# Fitting a nanobody to an HMA domain

How does a binder cover exposed nonpolar side chains while also accommodating the charged and polar groups beside them? That is the problem at this site on an HMA domain-containing protein from Alphaproteobacteria, where helices and loops present leucine, isoleucine, valine and cysteine alongside lysine, arginine and histidine. All structures and binding changes here are computed predictions, unconfirmed by measurement.

Target: MQKQLFGAALALGLAAAPRVALASDSSTVILDVHHAGCVLCGPIIKSSLLHVPGVNSVAVSQPNGLADVTATIAYDPTQTTPTKLIKVVTNRGYPAEVK

Starting nanobody: QVQLQESGGGLVQAGGSLRLSCAASERTLSNMDVGWYRQAPGKEREFVATISPRGKTYYADSVKGRFTISRDNAKNTVYLQMNSLKPEDTAVYYCAAVLGNPLGELEYWGQGTQVTVSS

Structure prediction before any mutation:
């Protein structure tokens, strides 16, 4: 995981440099994910979403013994969308929708 | 029915290495997500690592950098290479495999293999 933190602002550049997207340009979506009742389902869902380009972080809440998972996803909206994120998990067999 | 068999556990000194194997009979693992959990006495089960059919891996923070999960589809086996072992890695390690949309009936697991790390 190589998240480039531009901790220091780009130097006081005198050039009309292309705008660099700052880390604050991030969107959040919460998905309800279903049929996730197995021991590995939470980790599988988290891994699947984390491997999508543009996803910055994923938090998965999976209460013991429940088949539903809530995934909170921070993502770069120039690289991916909630629709694509839903498709990632549904293609793995987990129905999902925006909460 | 599908049976998963873990092997490779044992007693090892801190700093040592072990390689666990998870093999399946009667069904190929190649299209399954496979992973490892561990449980120490008196503690809750802890996720360790998972590998997807396409080889994407994900690790618990407590083992990242020390453990490596891999698969050998020709041998129908998934491995957990455990390096730089610590006493807190002592646990029974369980393999699990999941196919598709697993509502329990599509999840398979083994009976566990003991790993003991002495200080």
């Amino acid at each position: 995981m190589q998240k480039q933190l531009f901790g220091a602002a780009l130097a006081l550049g005198l050039a009309a440099a292309p705008r660099v997207a700052l880390a604050s340009d991030s969107s959040t979506v919460i998905l309800d994910v279903h049929h996730a009742g197995c021991v590995l389902c939470g980790p599988i869902i988290k891994s699947s979403l984390l491997h999508v380009p543009g996803v910055n972080s994923v938090a998965v809440s999976q209460p013991n013994g429940l088949a539903d998972v809530t995934a909170t996803i921070a993502y770069d909206p120039t690289q991916t969308t909630p629709t694509k994120l839903i498709k990632v998990v549904t293609n793995r067999g987990y129905p999902a929708e925006v909460k | 029915q599908v049976q998963l068999q873990e092997s490779g556990g044992g007693l090892v000194q801190a700093g040592g290495s072990l390689r666990l194997s998870c093999a399946a009979s009667e069904r190929t693992l190649s299209n399954m997500d496979v992973g490892w959990y561990r449980q120490a006495p008196g503690k809750e089960r802890e996720f360790v690592a998972t590998i997807s059919p396409r080889g994407k891996t994900y690790y618990a923070d407590s083992v990242k950098g020390r453990f490596t999960i891999s698969r050998d589809n020709a041998k129908n086996t998934v491995y957990l290479q455990m390096n730089s072992l610590k006493p807190e890695d002592t646990a029974v390690y369980y393999c699990a495999a999941v196919l598709g949309n697993p509502l329990g009936e599509l999840e398979y697991w083994g009976q566990g293999t003991q790993v003991t790390v002495s200080s």

Numbering runs sequentially along each chain, with no antibody scheme. In the starting model, the binder's framework residues Y37, R45, F47 and W109 gather around target V39, L40 and P43, and all three CDR loops make contact. Each step mutates the incumbent, meaning the best design so far, and is judged against it. Mutations carry forward only when the variant becomes the incumbent.

## Step 1: Y58T

Binder Y58, in CDR2, hydrogen-bonds to target K46 and lies against K46, S47 and L50. What happens with threonine, which also carries a hydroxyl?

Predicted binding is greatly reduced, and no reliable pose emerges. Threonine is probably too short to replace either the ring's packing or its hydrogen bond.

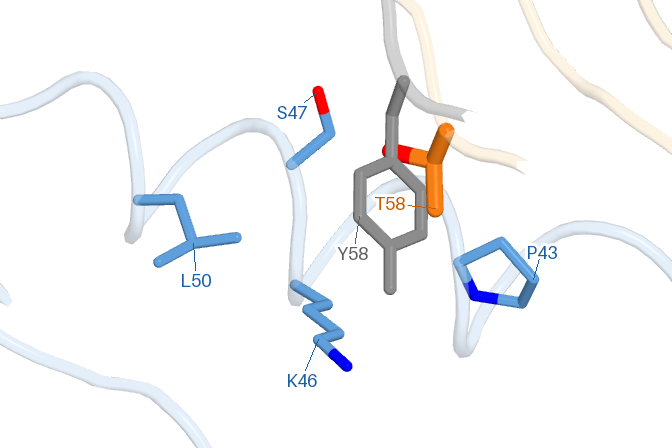
Y58T near target P43, K46, S47 and L50, with the old side chain gray, the new one orange and target residues blue. These views use one predicted model apiece and draw its polar contacts as dashes; the description keeps to bonds found in a majority of the models.

## Step 2: D33Y

In CDR1, D33 rests on target I44 and forms a salt bridge with target R92. How does tyrosine fare here?

The mutation reduces predicted binding. Y33 still meets I44 and hydrogen-bonds to R92, but binder R45, A96 and V98 lose their packing against target V39, L40 and I44, respectively. The missing charge and added bulk may both contribute.

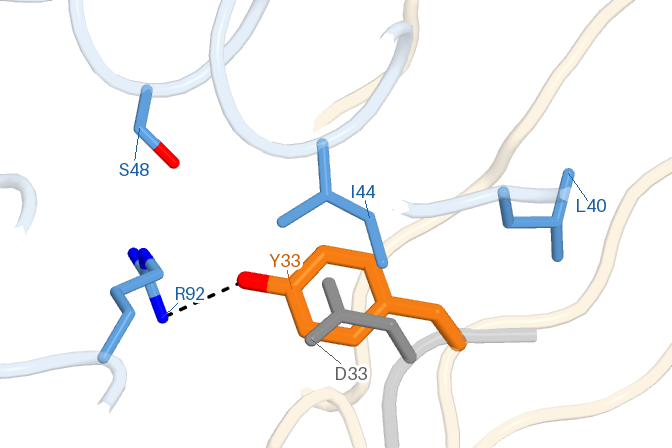
D33Y with target L40, I44, S48 and R92.

## Step 3: G35N, T57S and E107K

G35 in CDR1 grazes target L40, and T57 in CDR2 brushes target S47 and H51. E107 in CDR3 sits against target C38 and V39, hydrogen-bonding to the V39 backbone. What follows when they become asparagine, serine and lysine?

Predicted binding is sharply reduced, with no dependable pose. Crowding near L40 or loss of the glutamate's hydrogen bond could be responsible, but this step cannot separate the mutations.

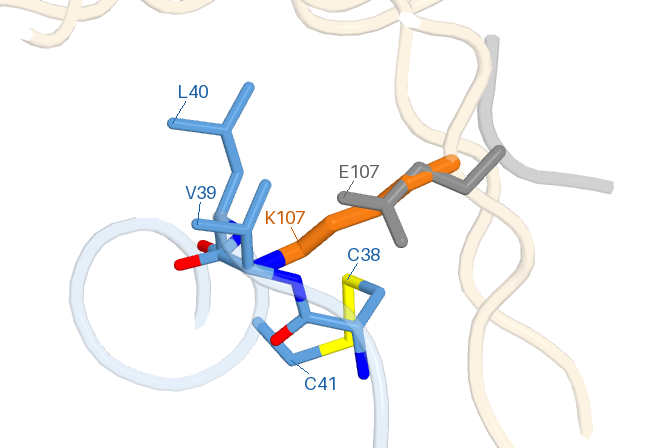
E107K near target C38, V39, L40 and C41, with the variant laid onto the earlier design's pose.

## Step 4: K56E, G100W and L103Y

K56 in CDR2 contacts target H51. In CDR3, G100 skims target R92 and G93, while L103 leans on target H35. What do a charge reversal and two aromatic side chains do?

Predicted binding is essentially unchanged, so the incumbent stays. E56 keeps the H51 contact, W100 lies against R92 and G93, and Y103 has no steady partner. Binder E105 gains hydrogen bonds to the backbone of target G37 and C38. Gains and losses may cancel.

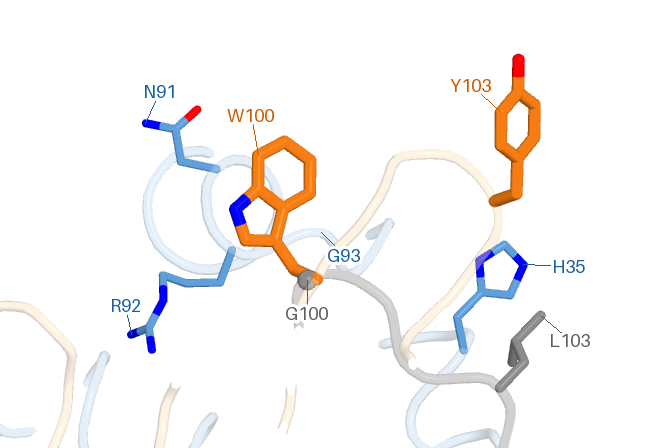
G100W and L103Y with target H35, N91, R92 and G93.

## Step 5: V34M

V34 in CDR1 has only glancing contact with target L40. Does the longer methionine make a difference?

It leaves predicted binding about unchanged and is not kept. M34 also just brushes L40, suggesting that its extra length adds little to the interface.

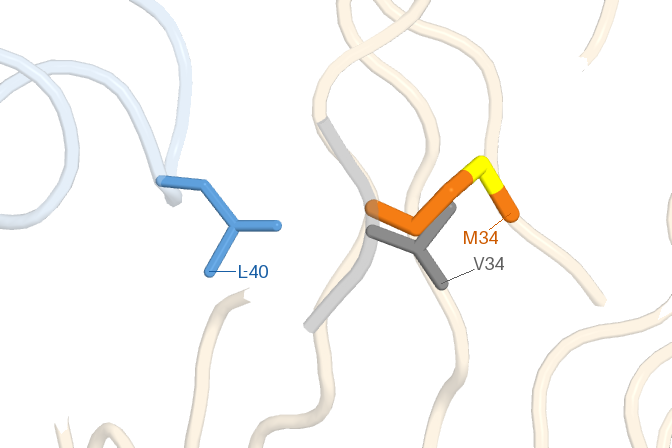
V34M beside target L40.

## Step 6: Y58E

Binder Y58 spans target K46, S47 and L50 and hydrogen-bonds to the lysine. What if glutamate offers that lysine a negative charge?

Predicted binding is reduced, and the complex cannot be placed with confidence. Any attraction to K46 apparently falls short of replacing the ring.

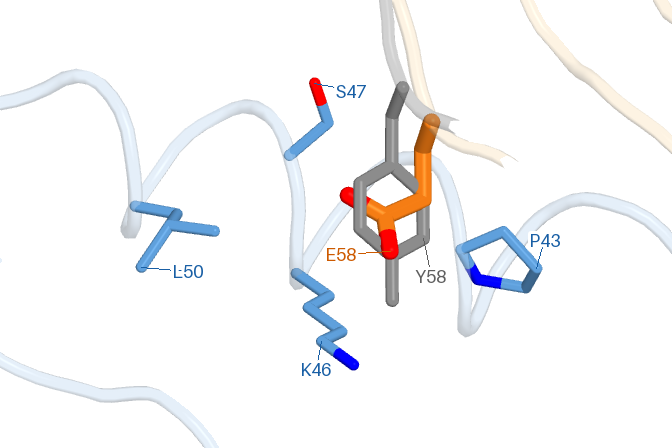
Y58E with target P43, K46, S47 and L50.

## Step 7: E105P

E105 in CDR3 has no steady contact with the target. What does proline, which restricts the backbone, do here?

Predicted binding is improved, and this variant becomes the incumbent. P105 nestles against target H35, C41 and Y94, while binder E107 gains a hydrogen bond to the backbone of target L40. Proline plausibly supplies a compact nonpolar surface and steadies the loop.

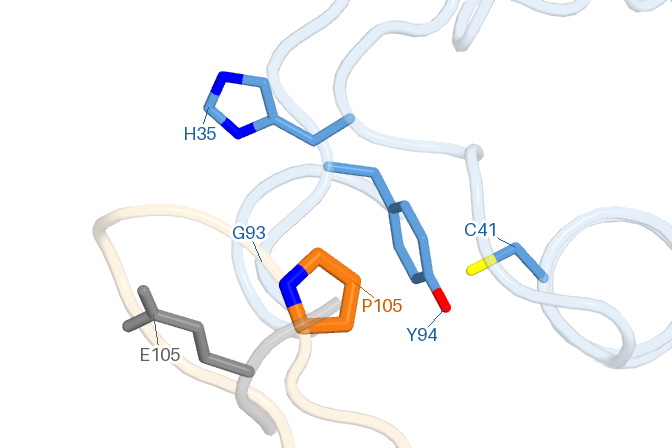
E105P near target H35, C41, G93 and Y94, with the old binder laid onto the new pose.

## Step 8: G100L

In the incumbent's CDR3, G100 only grazes target R92. How does leucine compare?

Leucine reduces predicted binding, although it now lies against R92. The contacts do not explain the loss.

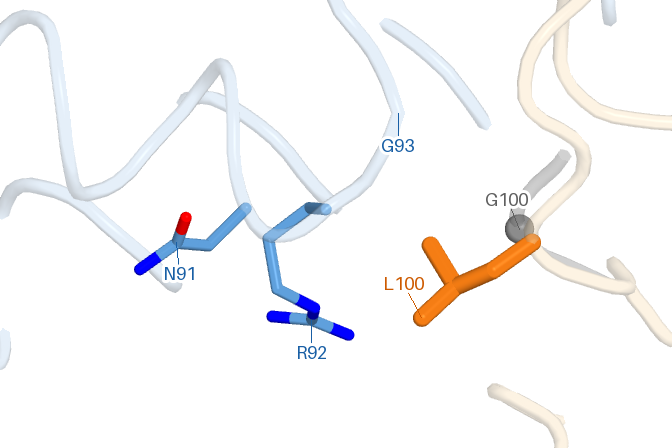
G100L near target N91, R92 and G93, with the old binder laid onto the new pose.

## Step 9: K56S, G100L and L103G

Binder K56 rests on target H51, while G100 and L103 lightly touch target R92 and H35, respectively. What happens when leucine at 100 comes with serine at 56 and glycine at 103?

Together they improve predicted binding, and all three carry forward. S56 retains H51, L100 reaches target R92 and Y94, and G103 has no steady contact. The backbone of binder T57 gains a hydrogen bond to H51. Binder P105 trades Y94 for target C38, and binder A96 loses target L40.

Since G100L alone reduces predicted binding, context matters. Glycine at 103 may let the loop accommodate leucine, or removing lysine may suit this basic site, but neither effect is isolated.

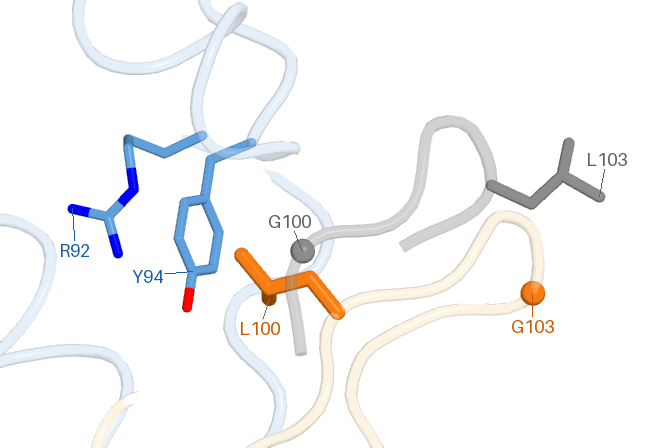
G100L and L103G with target R92 and Y94.

## Step 10: G35N

Binder G35 makes marginal contact with target L40. What does asparagine do on its own?

Predicted binding is greatly reduced, and no trustworthy pose results. There is probably too little room beside L40. This mutation could also account for step 3, though that does not clear its companions.

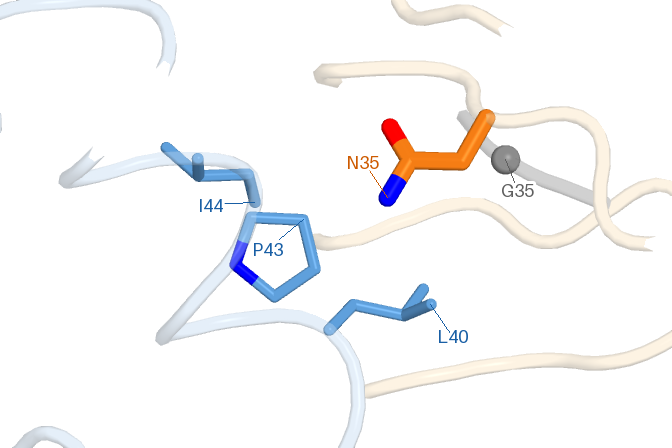
G35N with target L40, P43 and I44.

## Step 11: Y58V

Binder Y58 still hydrogen-bonds to target K46 and covers K46, S47 and L50. How does nonpolar valine fare?

Valine strongly reduces predicted binding and leaves the pose uncertain. Hydrophobicity alone seems insufficient without tyrosine's reach and hydroxyl.

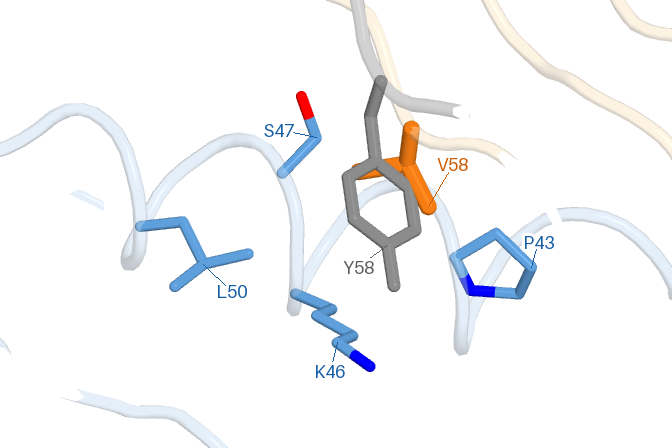
Y58V with target P43, K46, S47 and L50.

## Step 12: D33W, L100P and P105E

Binder D33 contacts target I44 and pairs with R92, binder L100 meets target R92 and Y94, and binder P105 meets target H35, C38 and C41. What follows from tryptophan, proline and glutamate in their places?

Predicted binding is heavily reduced, without a reliable pose. The variant removes the salt-bridging charge, constrains CDR3 at a new point and reverses step 7, any of which might contribute.

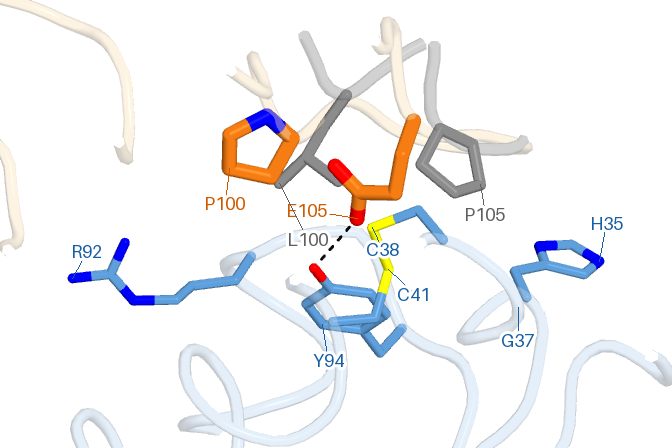
P105E and L100P with target H35, G37, C38, C41, R92 and Y94.

## Step 13: N101R

N101 in CDR3 has no lasting contact with the target. Does arginine change anything?

Predicted binding is improved, and N101R joins the incumbent. R101 has no steady target partner either, so the contacts leave this gain unexplained.

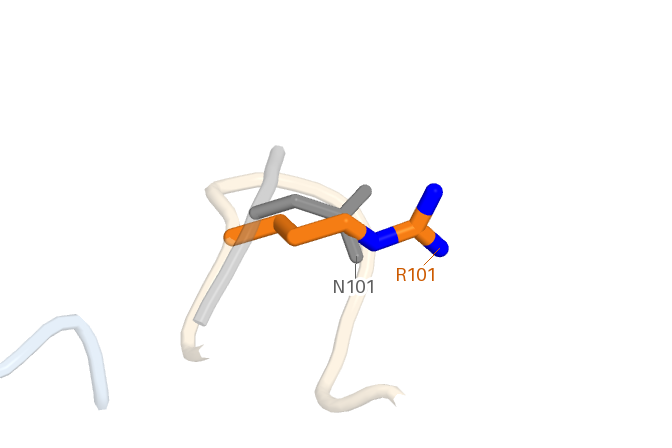
N101R, with no target residue close enough to be drawn.

## Step 14: D33Y

Binder D33 retains its contact with target I44 and its salt bridge to R92. How does tyrosine fare now that CDR2 and CDR3 have changed?

This time predicted binding is greatly reduced. Y33 touches I44 but makes no bond to R92. Binder A96 regains target L40, but binder Y37 loses both L40 and its hydrogen bond to the target V39 backbone, and binder S56 loses target H51. The ring appears to disturb the fit well beyond its own position.

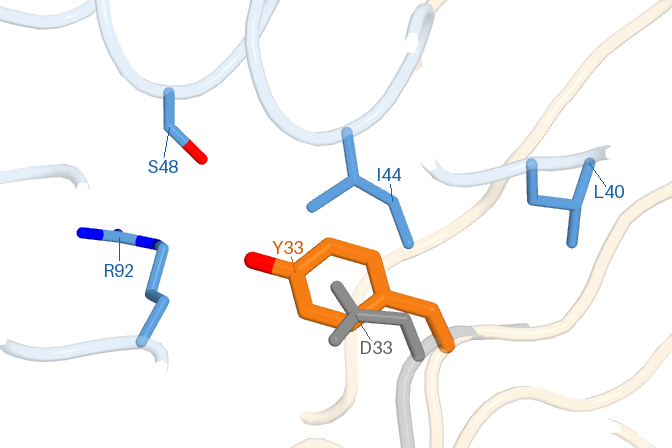
D33Y with target L40, I44, S48 and R92.

## Step 15: P53T

P53 in CDR2 just brushes target R92. What is the effect of the more flexible threonine?

Predicted binding is sharply reduced, and no convincing pose is found. So slight a contact hardly explains this, but proline may hold CDR2 in a suitable shape.

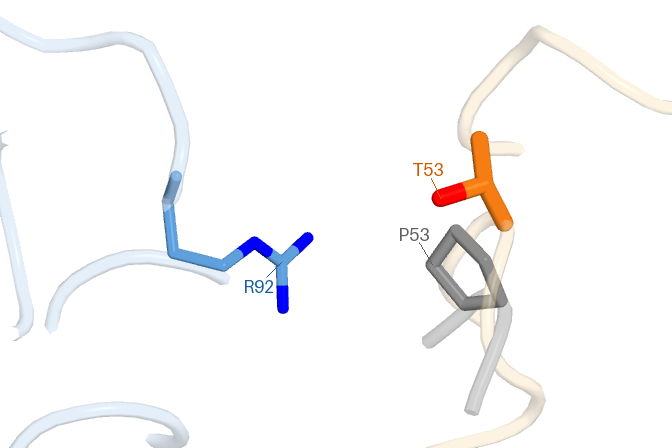
P53T beside target R92.

## Step 16: Y58R

Binder Y58 lies along target K46, S47 and L50, hydrogen-bonded to K46. What about arginine, which is long and also forms hydrogen bonds?

Arginine greatly reduces predicted binding, with no dependable pose. It lacks the ring and would bring positive charge near K46, which may be why it fares worse than glutamate, although the two are tested on different incumbents.

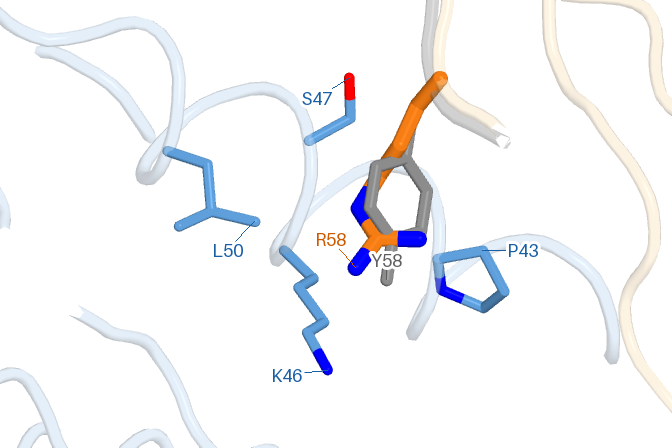
Y58R with target P43, K46, S47 and L50.

## Step 17: D33W

Binder D33 sits against target I44 and pairs its charge with R92. What does tryptophan do as a single mutation?

Predicted binding is strongly reduced. The pose shifts, with W33 against target I44 and S47 and binder L100 also reaching I44. The salt bridge is gone, and binder Y37 and S56 lose the same contacts as in step 14. A bulky, neutral ring again seems to pry the interface out of register.

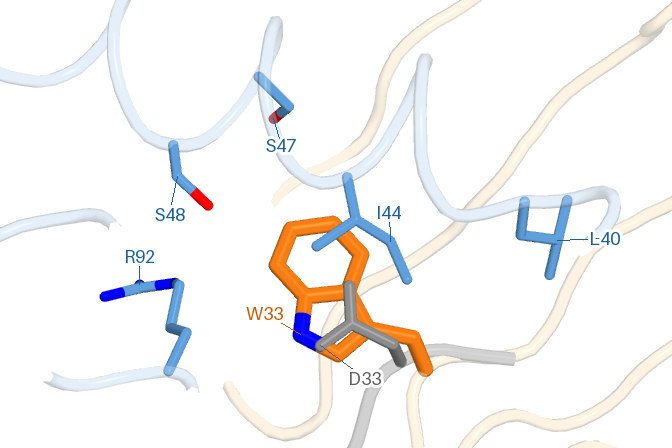
D33W with target L40, I44, S47, S48 and R92.

## The final design and what the target wants

The best design is the incumbent from step 13, carrying K56S, G100L, N101R, L103G and E105P. Its predicted binding is greatly improved over the start, and its interface is modelled with confidence.

Final nanobody: QVQLQESGGGLVQAGGSLRLSCAASERTLSNMDVGWYRQAPGKEREFVATISPRGSTYYADSVKGRFTISRDNAKNTVYLQMNSLKPEDTAVYYCAAVLLRPGGPLEYWGQGTQVTVSS

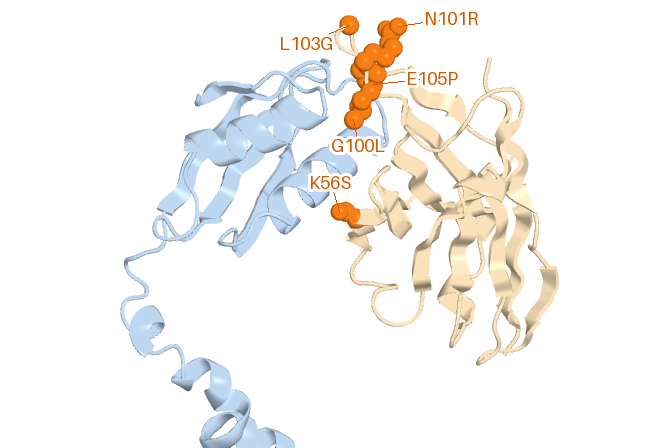
The whole final complex, with the target pale blue, the binder pale orange and side chains that differ from the start as orange spheres.

The predictions favor a binder that covers target V39 and L40 with largely aromatic and nonpolar side chains, here Y37, F47, V98 and W109, helped by R45. Binder Y37 and E107 add hydrogen bonds to the target backbone. These roles rest on modelled contacts, since none of these positions is mutated alone.

Around that patch, the predictions favor a small acidic residue at binder position 33 to pair with target R92, and tyrosine at 58 to lie along target K46, S47 and L50. They also favor keeping binder G35 and P53. In CDR3, they prefer proline at 105 against target C38 and C41, arginine at 101 for unclear reasons, and leucine at 100 against target R92 and Y94 when K56S and L103G accompany it.

They disfavor large aromatics at 33, asparagine at 35, threonine at 53, and threonine, valine, glutamate or arginine at 58. Positions 35 and 53 suggest that a residue making little contact is not necessarily free to change.